Side-chain preferences of a minibinder against a DinB-like protein

The target is a DinB-like domain-containing protein from Bacteroidota, and the sequence used may represent a single domain of it.

Target sequence: MENKLINNFVQQLKNNNEGSSWLDENFSKKLENVNEENAFIRPLPELHSVAELAAHILIWRIEGIKKLQGVKSYVTMDSPENWRTNEELKTIGWEKLKTDLLESQTELVNLLADKTDAYLEENDYVPGYSYKYLVEGLIHHDIYHLGQIGITLKLLNQKE

Starting minibinder, 88 residues: SNVSEEEIEKILKKLEDGDLDDGLEELWEVLEELKDEIIEENGSDEEEDIQNDDSELGRLLRALRRVYRKYRRKVQPFPVKPPWDDDQ

This is the structural model for those sequences.
């Protein structure tokens, strides 16, 4: 089967958004009870809100999309976009943030569908680190923060 | 060495100024040149021999690899292992 790597990555990204996987977790299910009233609450001062986590996932997915498109960007882990404040995110609104998060995954999936396994393995998004490594990272980043979102929601619900 | 101190200083300035796309690409080219010079002097292209080279070139390579790792981490939310091994 041609392009097995691309097809595997595309399926994993789709499953992280809305689908069935070994972990049985995805953004659509995890976020179904998040709204304007609870999205911006940090369960502890040292932790992030669901909105902060969603925006963090989104910006790094956007950066991955830019890399795949050859678009230059200056966003780094030290940039304010890495962790936008709840005050900024309230101005954007939770429903827009959630929509942007879910639609960015569709954009990433569509972008990857036009690539080959050779493209991913033979080209670097940063010297020494292939596009394969980038896309694996984006898949893992979704799951890592999905776990954090789950803990955040559990903590918020226990305050009731 | 084919790599000048002035060239390295310009690259480091780009990295400090946040031009990570160009700065990392240029630093990588310097790292590859230093590696090639060490291989030519050592007669070995084994990564362990390159990383453990006890010359001034070897020490410079390791110092600049640490700089590359420092700034490479800034282009993503989490650290990644460098391709030449991660011995701390």
């Amino acid at each position: 089967m041609e392009n097995k790597l691309i097809n595997n990555f595309v399926q994993q990204l789709k499953n992280n958004n809305e689908g069935s996987s070994w972990l049985d977790e995805n953004f659509s299910k995890k976020l179904e009870n998040v709204n304007e009233e609870n999205a911006f609450i940090r369960p502890l001062p040292e932790l992030h809100s669901v909105a902060e986590l969603a925006a963090h996932i989104l910006i790094w997915r956007i950066e991955g999309i830019k890399k795949l498109q050859g678009v230059k960007s200056y966003v780094t882990m030290d940039s304010p976009e890495n962790w936008r404040t709840n005050e900024e995110l309230k101005t954007i609104g939770w429903e827009k943030l959630k929509t942007d998060l879910l639609e960015s995954q569709t954009e990433l999936v569509n972008l990857l569908a036009d690539k080959t396994d050779a493209y991913l393995e033979e080209n670097d998004y940063v010297p020494g680190y292939s596009y394969k490594y980038l896309v694996e990272g984006l898949i893992h980043h979704d799951i890592y923060h999905l776990g954090q979102i789950g803990i955040t929601l559990k903590l918020l619900n226990q305050k009731e | 060495s084919n790599v000048s101190e002035e060239e390295i200083e310009k690259i480091l300035k780009k990295l400090e100024d946040g031009d990570l796309d160009d700065g990392l690409e240029e630093l990588w080219e310097v790292l590859e040149e230093l590696k090639d010079e060490i291989i030519e002097e050592n007669g070995s292209d084994e990564e362990e021999d390159i990383q453990n080279d006890d010359s001034e070139l070897g020490r410079l390579l390791r110092a600049l690899r640490r700089v590359y790792r420092k700034y490479r981490r800034k282009v993503q939310p989490f650290p990644v292992k460098p391709p030449w091994d991660d011995d701390q």

The site combines helical target residues, including Trp60, Lys67, Tyr133, Leu134 and His141, with two loops. One loop, from Val71 to Asp78, offers charged side chains and accessible backbone, while the other, from Tyr125 to Tyr129, is largely aromatic and nonpolar. The binder meets this surface with its second and fourth helices and their adjoining loops.

All structures here are predictions, and every binding outcome is inferred from them without measurement. Each mutant is built on and compared with the reference, the best design so far, which is initially the starting sequence. Edits always refer to binder residues.

1. Trp28→Lys/Arg72→Leu. Trp28, in the second helix, lies against target Pro127 and Gly128, while Arg72, in the fourth, hydrogen-bonds to target Tyr125 and touches Val126 and Tyr129. Predicted binding is weaker, and the reference stands. The mutant cannot be placed reliably on the target, so its contacts are unknown. Both edits may loosen the hold on the same loop, but their effects cannot be separated.

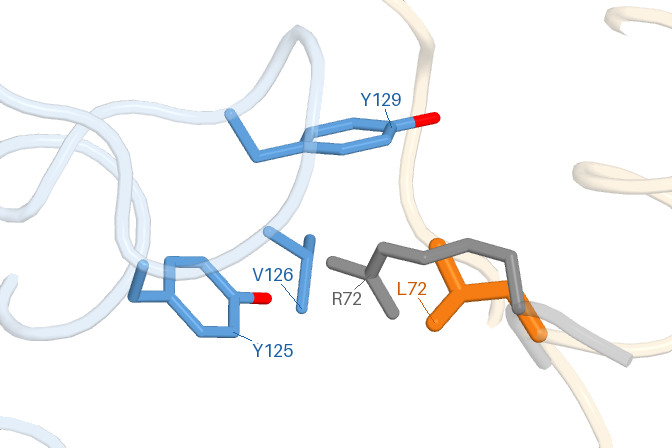
Arg72→Leu beside target Tyr125, Val126 and Tyr129, with the old side chain gray, the new one orange and target residues blue. In every panel, a dashed line is a polar contact in that particular model; the text counts only contacts that most of the models share.

2. Gln76→Lys/Val80→Arg. In the loop after the fourth helix, Gln76 hydrogen-bonds to target Tyr125 and Val80 rests against target Tyr129 and Tyr133. The pair is predicted to be deleterious and is dropped. No dependable binding mode emerges, possibly because long cationic side chains suit this aromatic surface poorly.

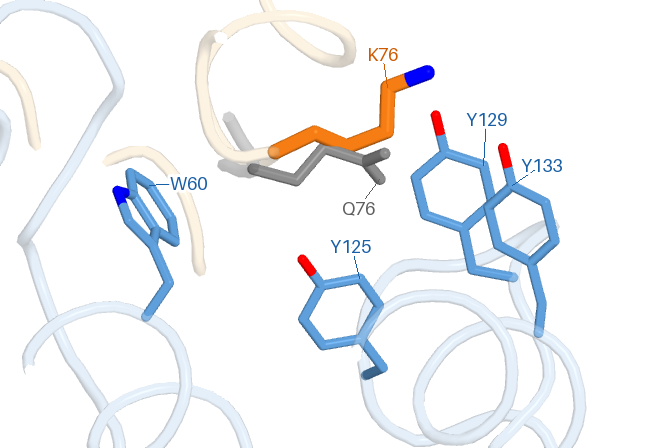
Gln76→Lys with target Trp60, Tyr125, Tyr129 and Tyr133.

3. Gly18→Trp/Asp21→Gln. Gly18, in a loop, grazes target Tyr74, and Asp21, in the second helix, forms a salt bridge with target Lys67 and touches Lys72. This mutant is expected to be a weaker binder and is not kept. Its position on the target is uncertain. Replacing a flexible glycine with a bulky indole could be responsible, although that edit is not tested alone.

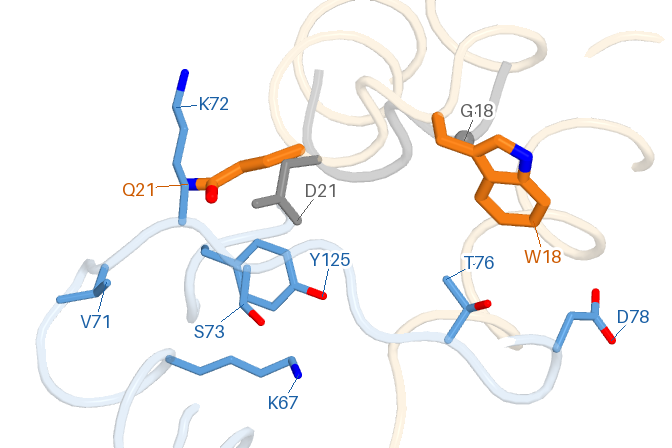
Gly18→Trp/Asp21→Gln near target Lys67, Val71, Lys72 and Ser73.

4. Trp28→Leu/Val80→Leu. The tryptophan covers target Pro127 and Gly128, and the valine meets target Tyr129 and Tyr133. Predicted binding is reduced, so neither edit is retained. The complex is too poorly defined to assign contacts. Since both replacements are nonpolar, shape probably matters at one or both positions.

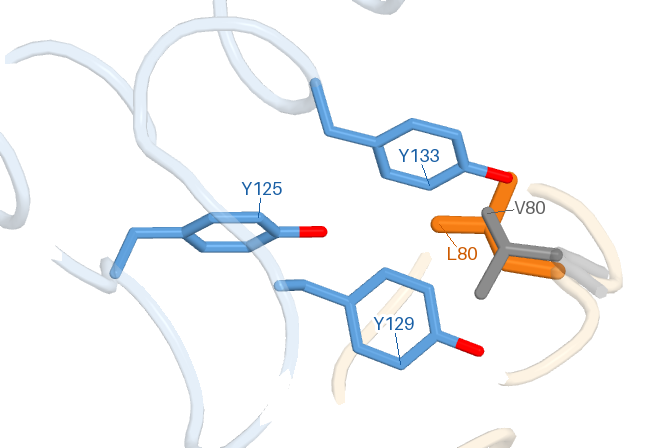
Val80→Leu with target Tyr125, Tyr129 and Tyr133.

5. Lys81→Met. This loop lysine hydrogen-bonds through its backbone to target Tyr129. The edit is predicted to be neutral and is not adopted. Methionine only brushes target Gln148, while binder Leu24 gains contact with target Val126 and binder Asp19 leaves target Tyr74. The side chain at position 81 appears to contribute little.

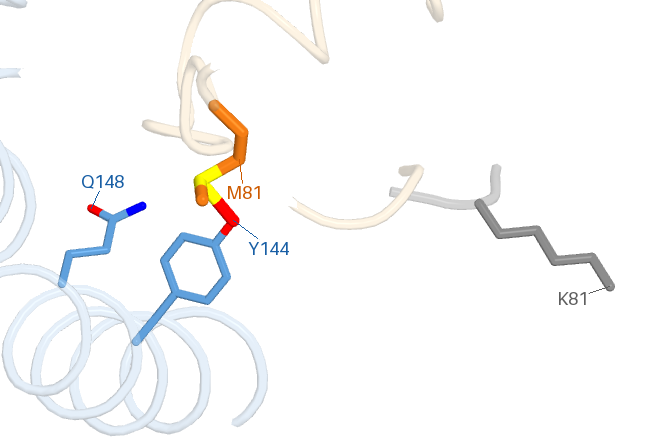
Lys81→Met near target Tyr144 and Gln148, with the old binder superimposed on the new pose.

6. Gln76→Phe. The edit removes the amide that hydrogen-bonds to target Tyr125. Predicted binding is essentially unchanged, and the reference remains. The ring settles among target Trp60, Leu134, Gly137 and Leu138, and binder Pro77 exchanges target His141 for Met77. A hydrophobic patch is thus within reach, but covering it may only compensate for the interactions given up.

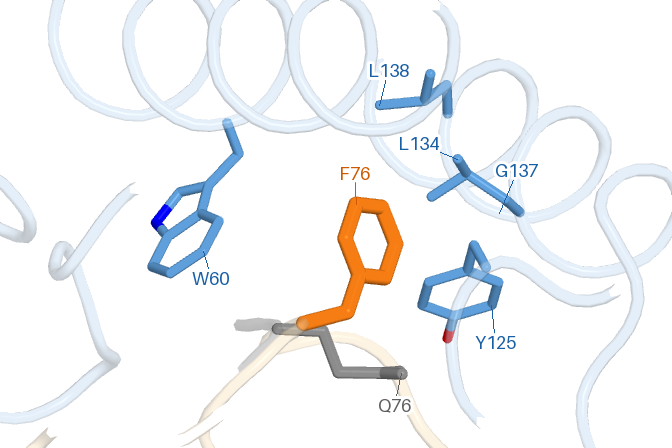
Gln76→Phe with target Trp60, Tyr125, Leu134, Gly137 and Leu138.

7. Arg72→Pro/Gln76→Met. Both original residues hydrogen-bond to target Tyr125, and the arginine also lies along target Val126 and Tyr129. The mutant is predicted to bind worse and is set aside. It has no well-defined placement. Proline is a plausible cause, because it lacks the backbone amide hydrogen that a regular helix requires.

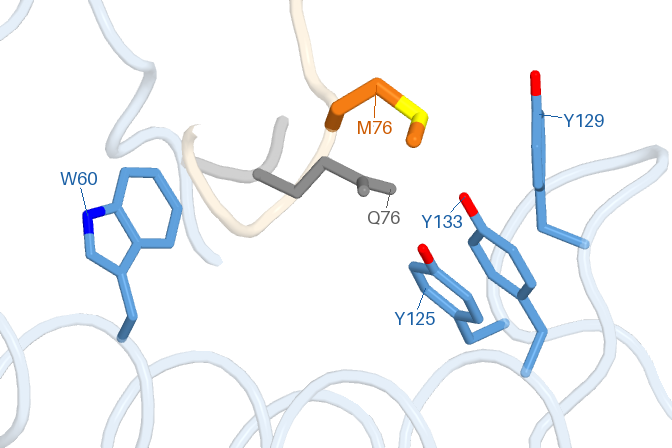
Gln76→Met with target Trp60, Tyr125, Tyr129 and Tyr133.

8. Arg72→Pro. Here only the arginine contacting target Tyr125, Val126 and Tyr129 is replaced. Predicted binding is again weaker, leaving the reference in place. The binding mode remains unresolved. Proline alone is enough to do harm, perhaps by distorting the fourth helix, so the preceding result need not reflect on methionine.

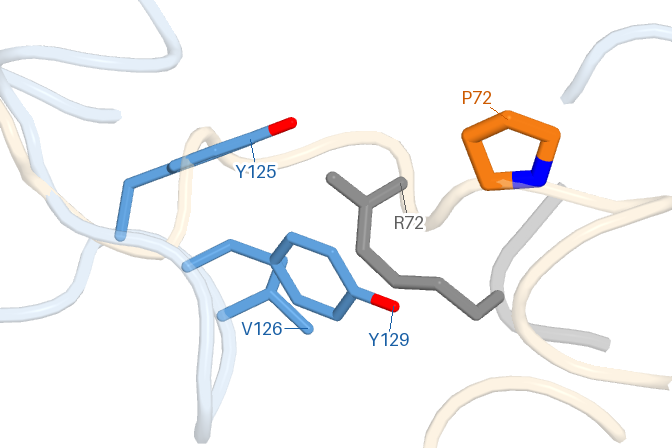
Arg72→Pro, superimposed on the earlier design's pose, with target Tyr125, Val126 and Tyr129.

9. Leu20→Asn/Asp21→Gln. In the second helix, Leu20 touches target Thr76, and Asp21 pairs with target Lys67 and contacts Lys72. Together the edits are predicted to be neutral, and they are not carried forward. Asn20 still meets target Thr76, and Gln21 hydrogen-bonds to the backbone of target Ser73. Binder Glu25 and Pro79 gain contacts with target Pro127 and Tyr144 respectively, while binder Asp19 loses its salt bridge to target Lys72. These charge pairs seem replaceable, as solvent-exposed ones often are.

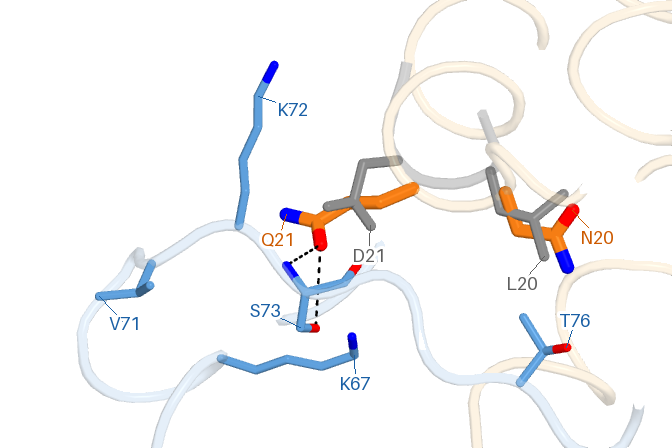
Leu20→Asn/Asp21→Gln with target Lys67, Lys72, Ser73 and Thr76.

10. Asp21→Tyr/Trp28→Tyr. The aspartate engages target Lys67 and Lys72, and the tryptophan target Pro127 and Gly128. Predicted binding is about the same, so the reference is kept. In a shifted pose, Tyr21 contacts target Ser73, Tyr74, Tyr125 and Val126 and hydrogen-bonds to the backbone of target Val75, while Tyr28 retains the tryptophan's partners. Losses elsewhere, including the hydrogen bond from binder Arg72 to target Tyr125, may offset this wider reach.

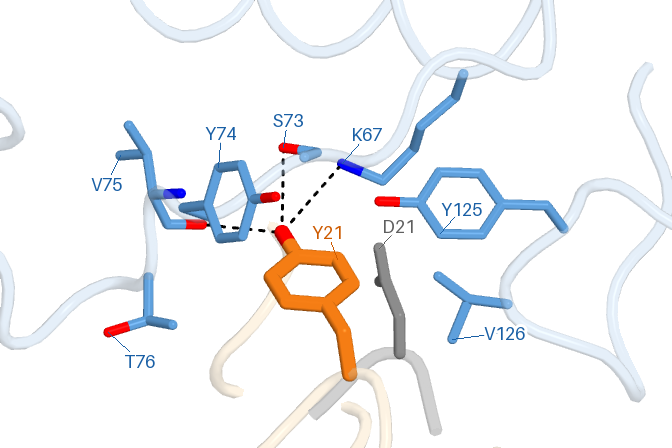
Asp21→Tyr with target Lys67, Ser73, Tyr74, Val75, Tyr125 and Val126.

11. Trp28→Tyr/Gln76→Ile. Trp28 sits over target Pro127 and Gly128, and Gln76 bonds to target Tyr125. The result is expected to be a weaker binder and is discarded. No reliable contacts can be read from it. Either the smaller ring or the β-branched isoleucine could be at fault.

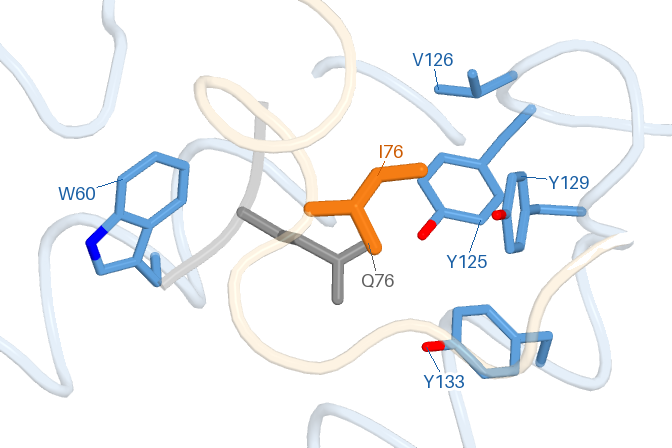
Gln76→Ile with target Trp60, Tyr125, Val126, Tyr129 and Tyr133.

12. Asp21→Tyr/Pro79→Ala. Asp21 forms its salt bridge with target Lys67 and touches Lys72, whereas the loop residue Pro79 has no consistent partner. Predicted binding is stronger, and this mutant becomes the reference. The pose shifts, Tyr21 spans both target loops as in mutant 10, and Ala79 meets target Tyr129. Binder Arg72 gains a salt bridge to target Asp124 and a hydrogen bond to the Val126 backbone, while binder Asp19 and Asp22 lose their salt bridges to target Lys72. Aromatic packing and a less constrained loop may both help, but neither edit is isolated.

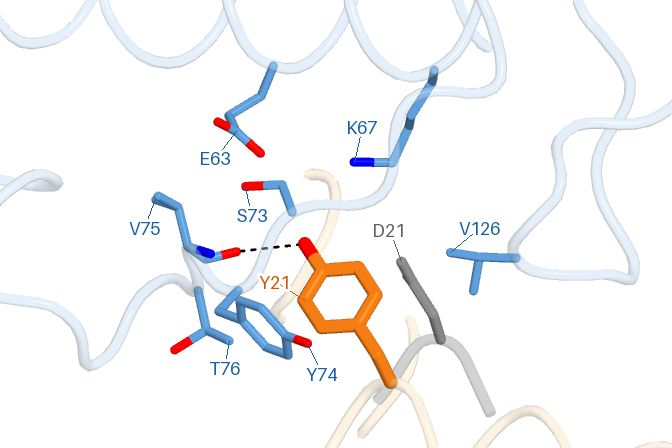
Asp21→Tyr with target Lys67, Ser73, Tyr74, Val75 and Val126.

13. Trp28→Tyr. In the new reference, the indole still covers target Pro127 and Gly128. The edit is predicted to be deleterious, and tryptophan stays. The mutant finds no convincing placement, suggesting that the larger ring better supports this flat stretch of loop. Tyrosine is tolerated in mutant 10, which differs only in retaining Pro79, so the preference appears to depend on context.

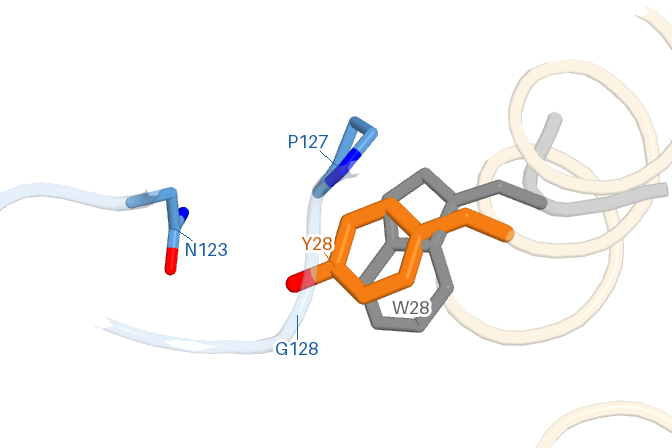
Trp28→Tyr with target Asn123, Pro127 and Gly128.

14. Arg72→Val/Gln76→Met. Arg72 now pairs with target Asp124, bonds to the Val126 backbone and lies against Val126 and Tyr129, while Gln76 touches target Leu134. Predicted binding is greatly improved, and both edits enter the reference. Val72 keeps the nonpolar contacts with target Val126 and Tyr129, and Met76 lies against target Tyr125 and Leu134. Binder Tyr21 leaves target Ser73 and Tyr74 for Lys72 and a hydrogen bond to Lys67, and binder Asp22 regains its salt bridge. Nonpolar side chains probably cost less to bury here than the polar originals, although the gain can be assigned only to the pair.

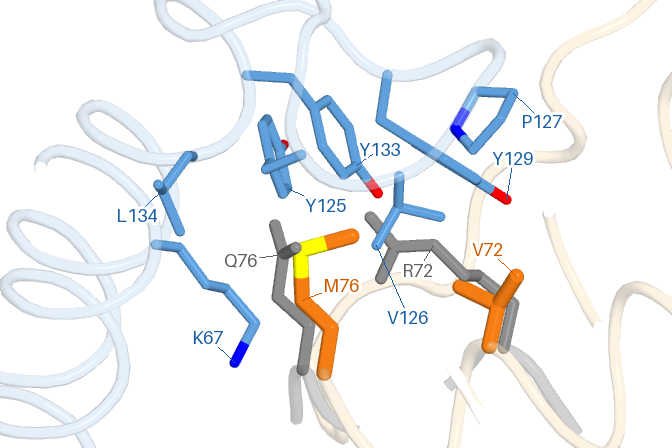
Arg72→Val/Gln76→Met with target Tyr125, Val126, Tyr129 and Leu134.

15. Val75→Leu. At the end of the fourth helix, this valine hydrogen-bonds through its backbone to target Lys67. The mutant is predicted to bind better and becomes the reference. Leucine keeps the same bond, while binder Tyr21 loses its hydrogen bond to target Lys67, and binder Asp22 and Phe78 lose their respective interactions with target Lys72 and Gly137. The contacts do not explain the gain, though leucine's greater helix propensity may contribute.

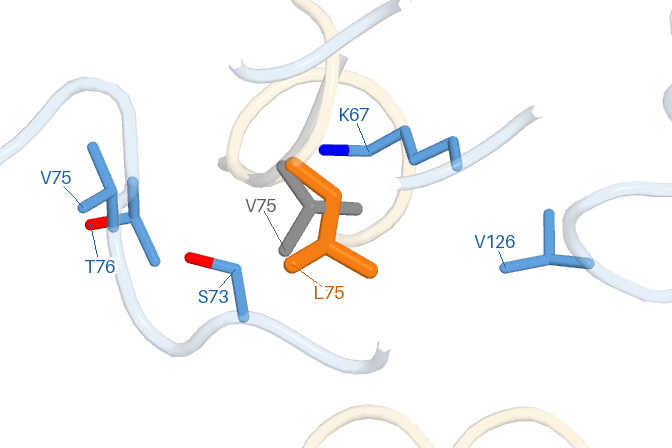
Val75→Leu with target Lys67, Ser73, Val75, Thr76 and Val126.

The best design overall carries Asp21→Tyr/Arg72→Val/Val75→Leu/Gln76→Met/Pro79→Ala. Its interface is modelled with confidence, and it is expected to be a far stronger binder than the starting design.

Final sequence: SNVSEEEIEKILKKLEDGDLYDGLEELWEVLEELKDEIIEENGSDEEEDIQNDDSELGRLLRALRRVYRKYVRKLMPFAVKPPWDDDQ

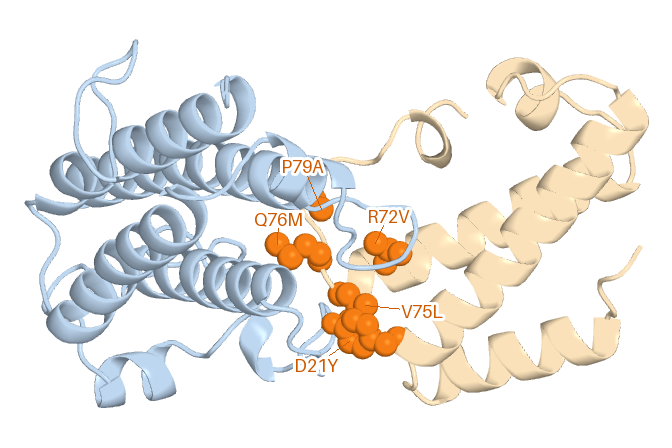
The final complex, with the target pale blue, the binder pale orange and side chains that differ from the start as orange spheres.

The predictions favor a binder that covers the target's Tyr125 to Tyr129 loop and neighboring helices with aromatic and nonpolar side chains. These are tryptophan at position 28 over target Pro127 and Gly128, tyrosine at 21 between target Lys72 and Val126, and a compact valine at 72 against target Val126 and Tyr129. A flexible methionine at 76 reaches, in the final model, a patch formed by target Trp60, Gly64, Lys67, Tyr125, Leu134 and Leu138. Leucine is preferred to valine at 75, while the support for Tyr21 with Ala79, and for Val72 with Met76, applies to each pair jointly.

Unchanged binder residues complete the modelled interface. Tyr68 and Lys74 hydrogen-bond to the target backbone, Pro77 and Phe78 meet target Trp60 and His141 respectively, and Val80, Pro82 and Trp84 gather around target Tyr129 and Tyr133. The predictions argue against proline at 72 and smaller residues at 28, and, less conclusively, against positive charges at 76 and 80 together. They give little reason to preserve the original salt bridges to target Lys67 and Lys72 when well-fitted nonpolar contact can take their place.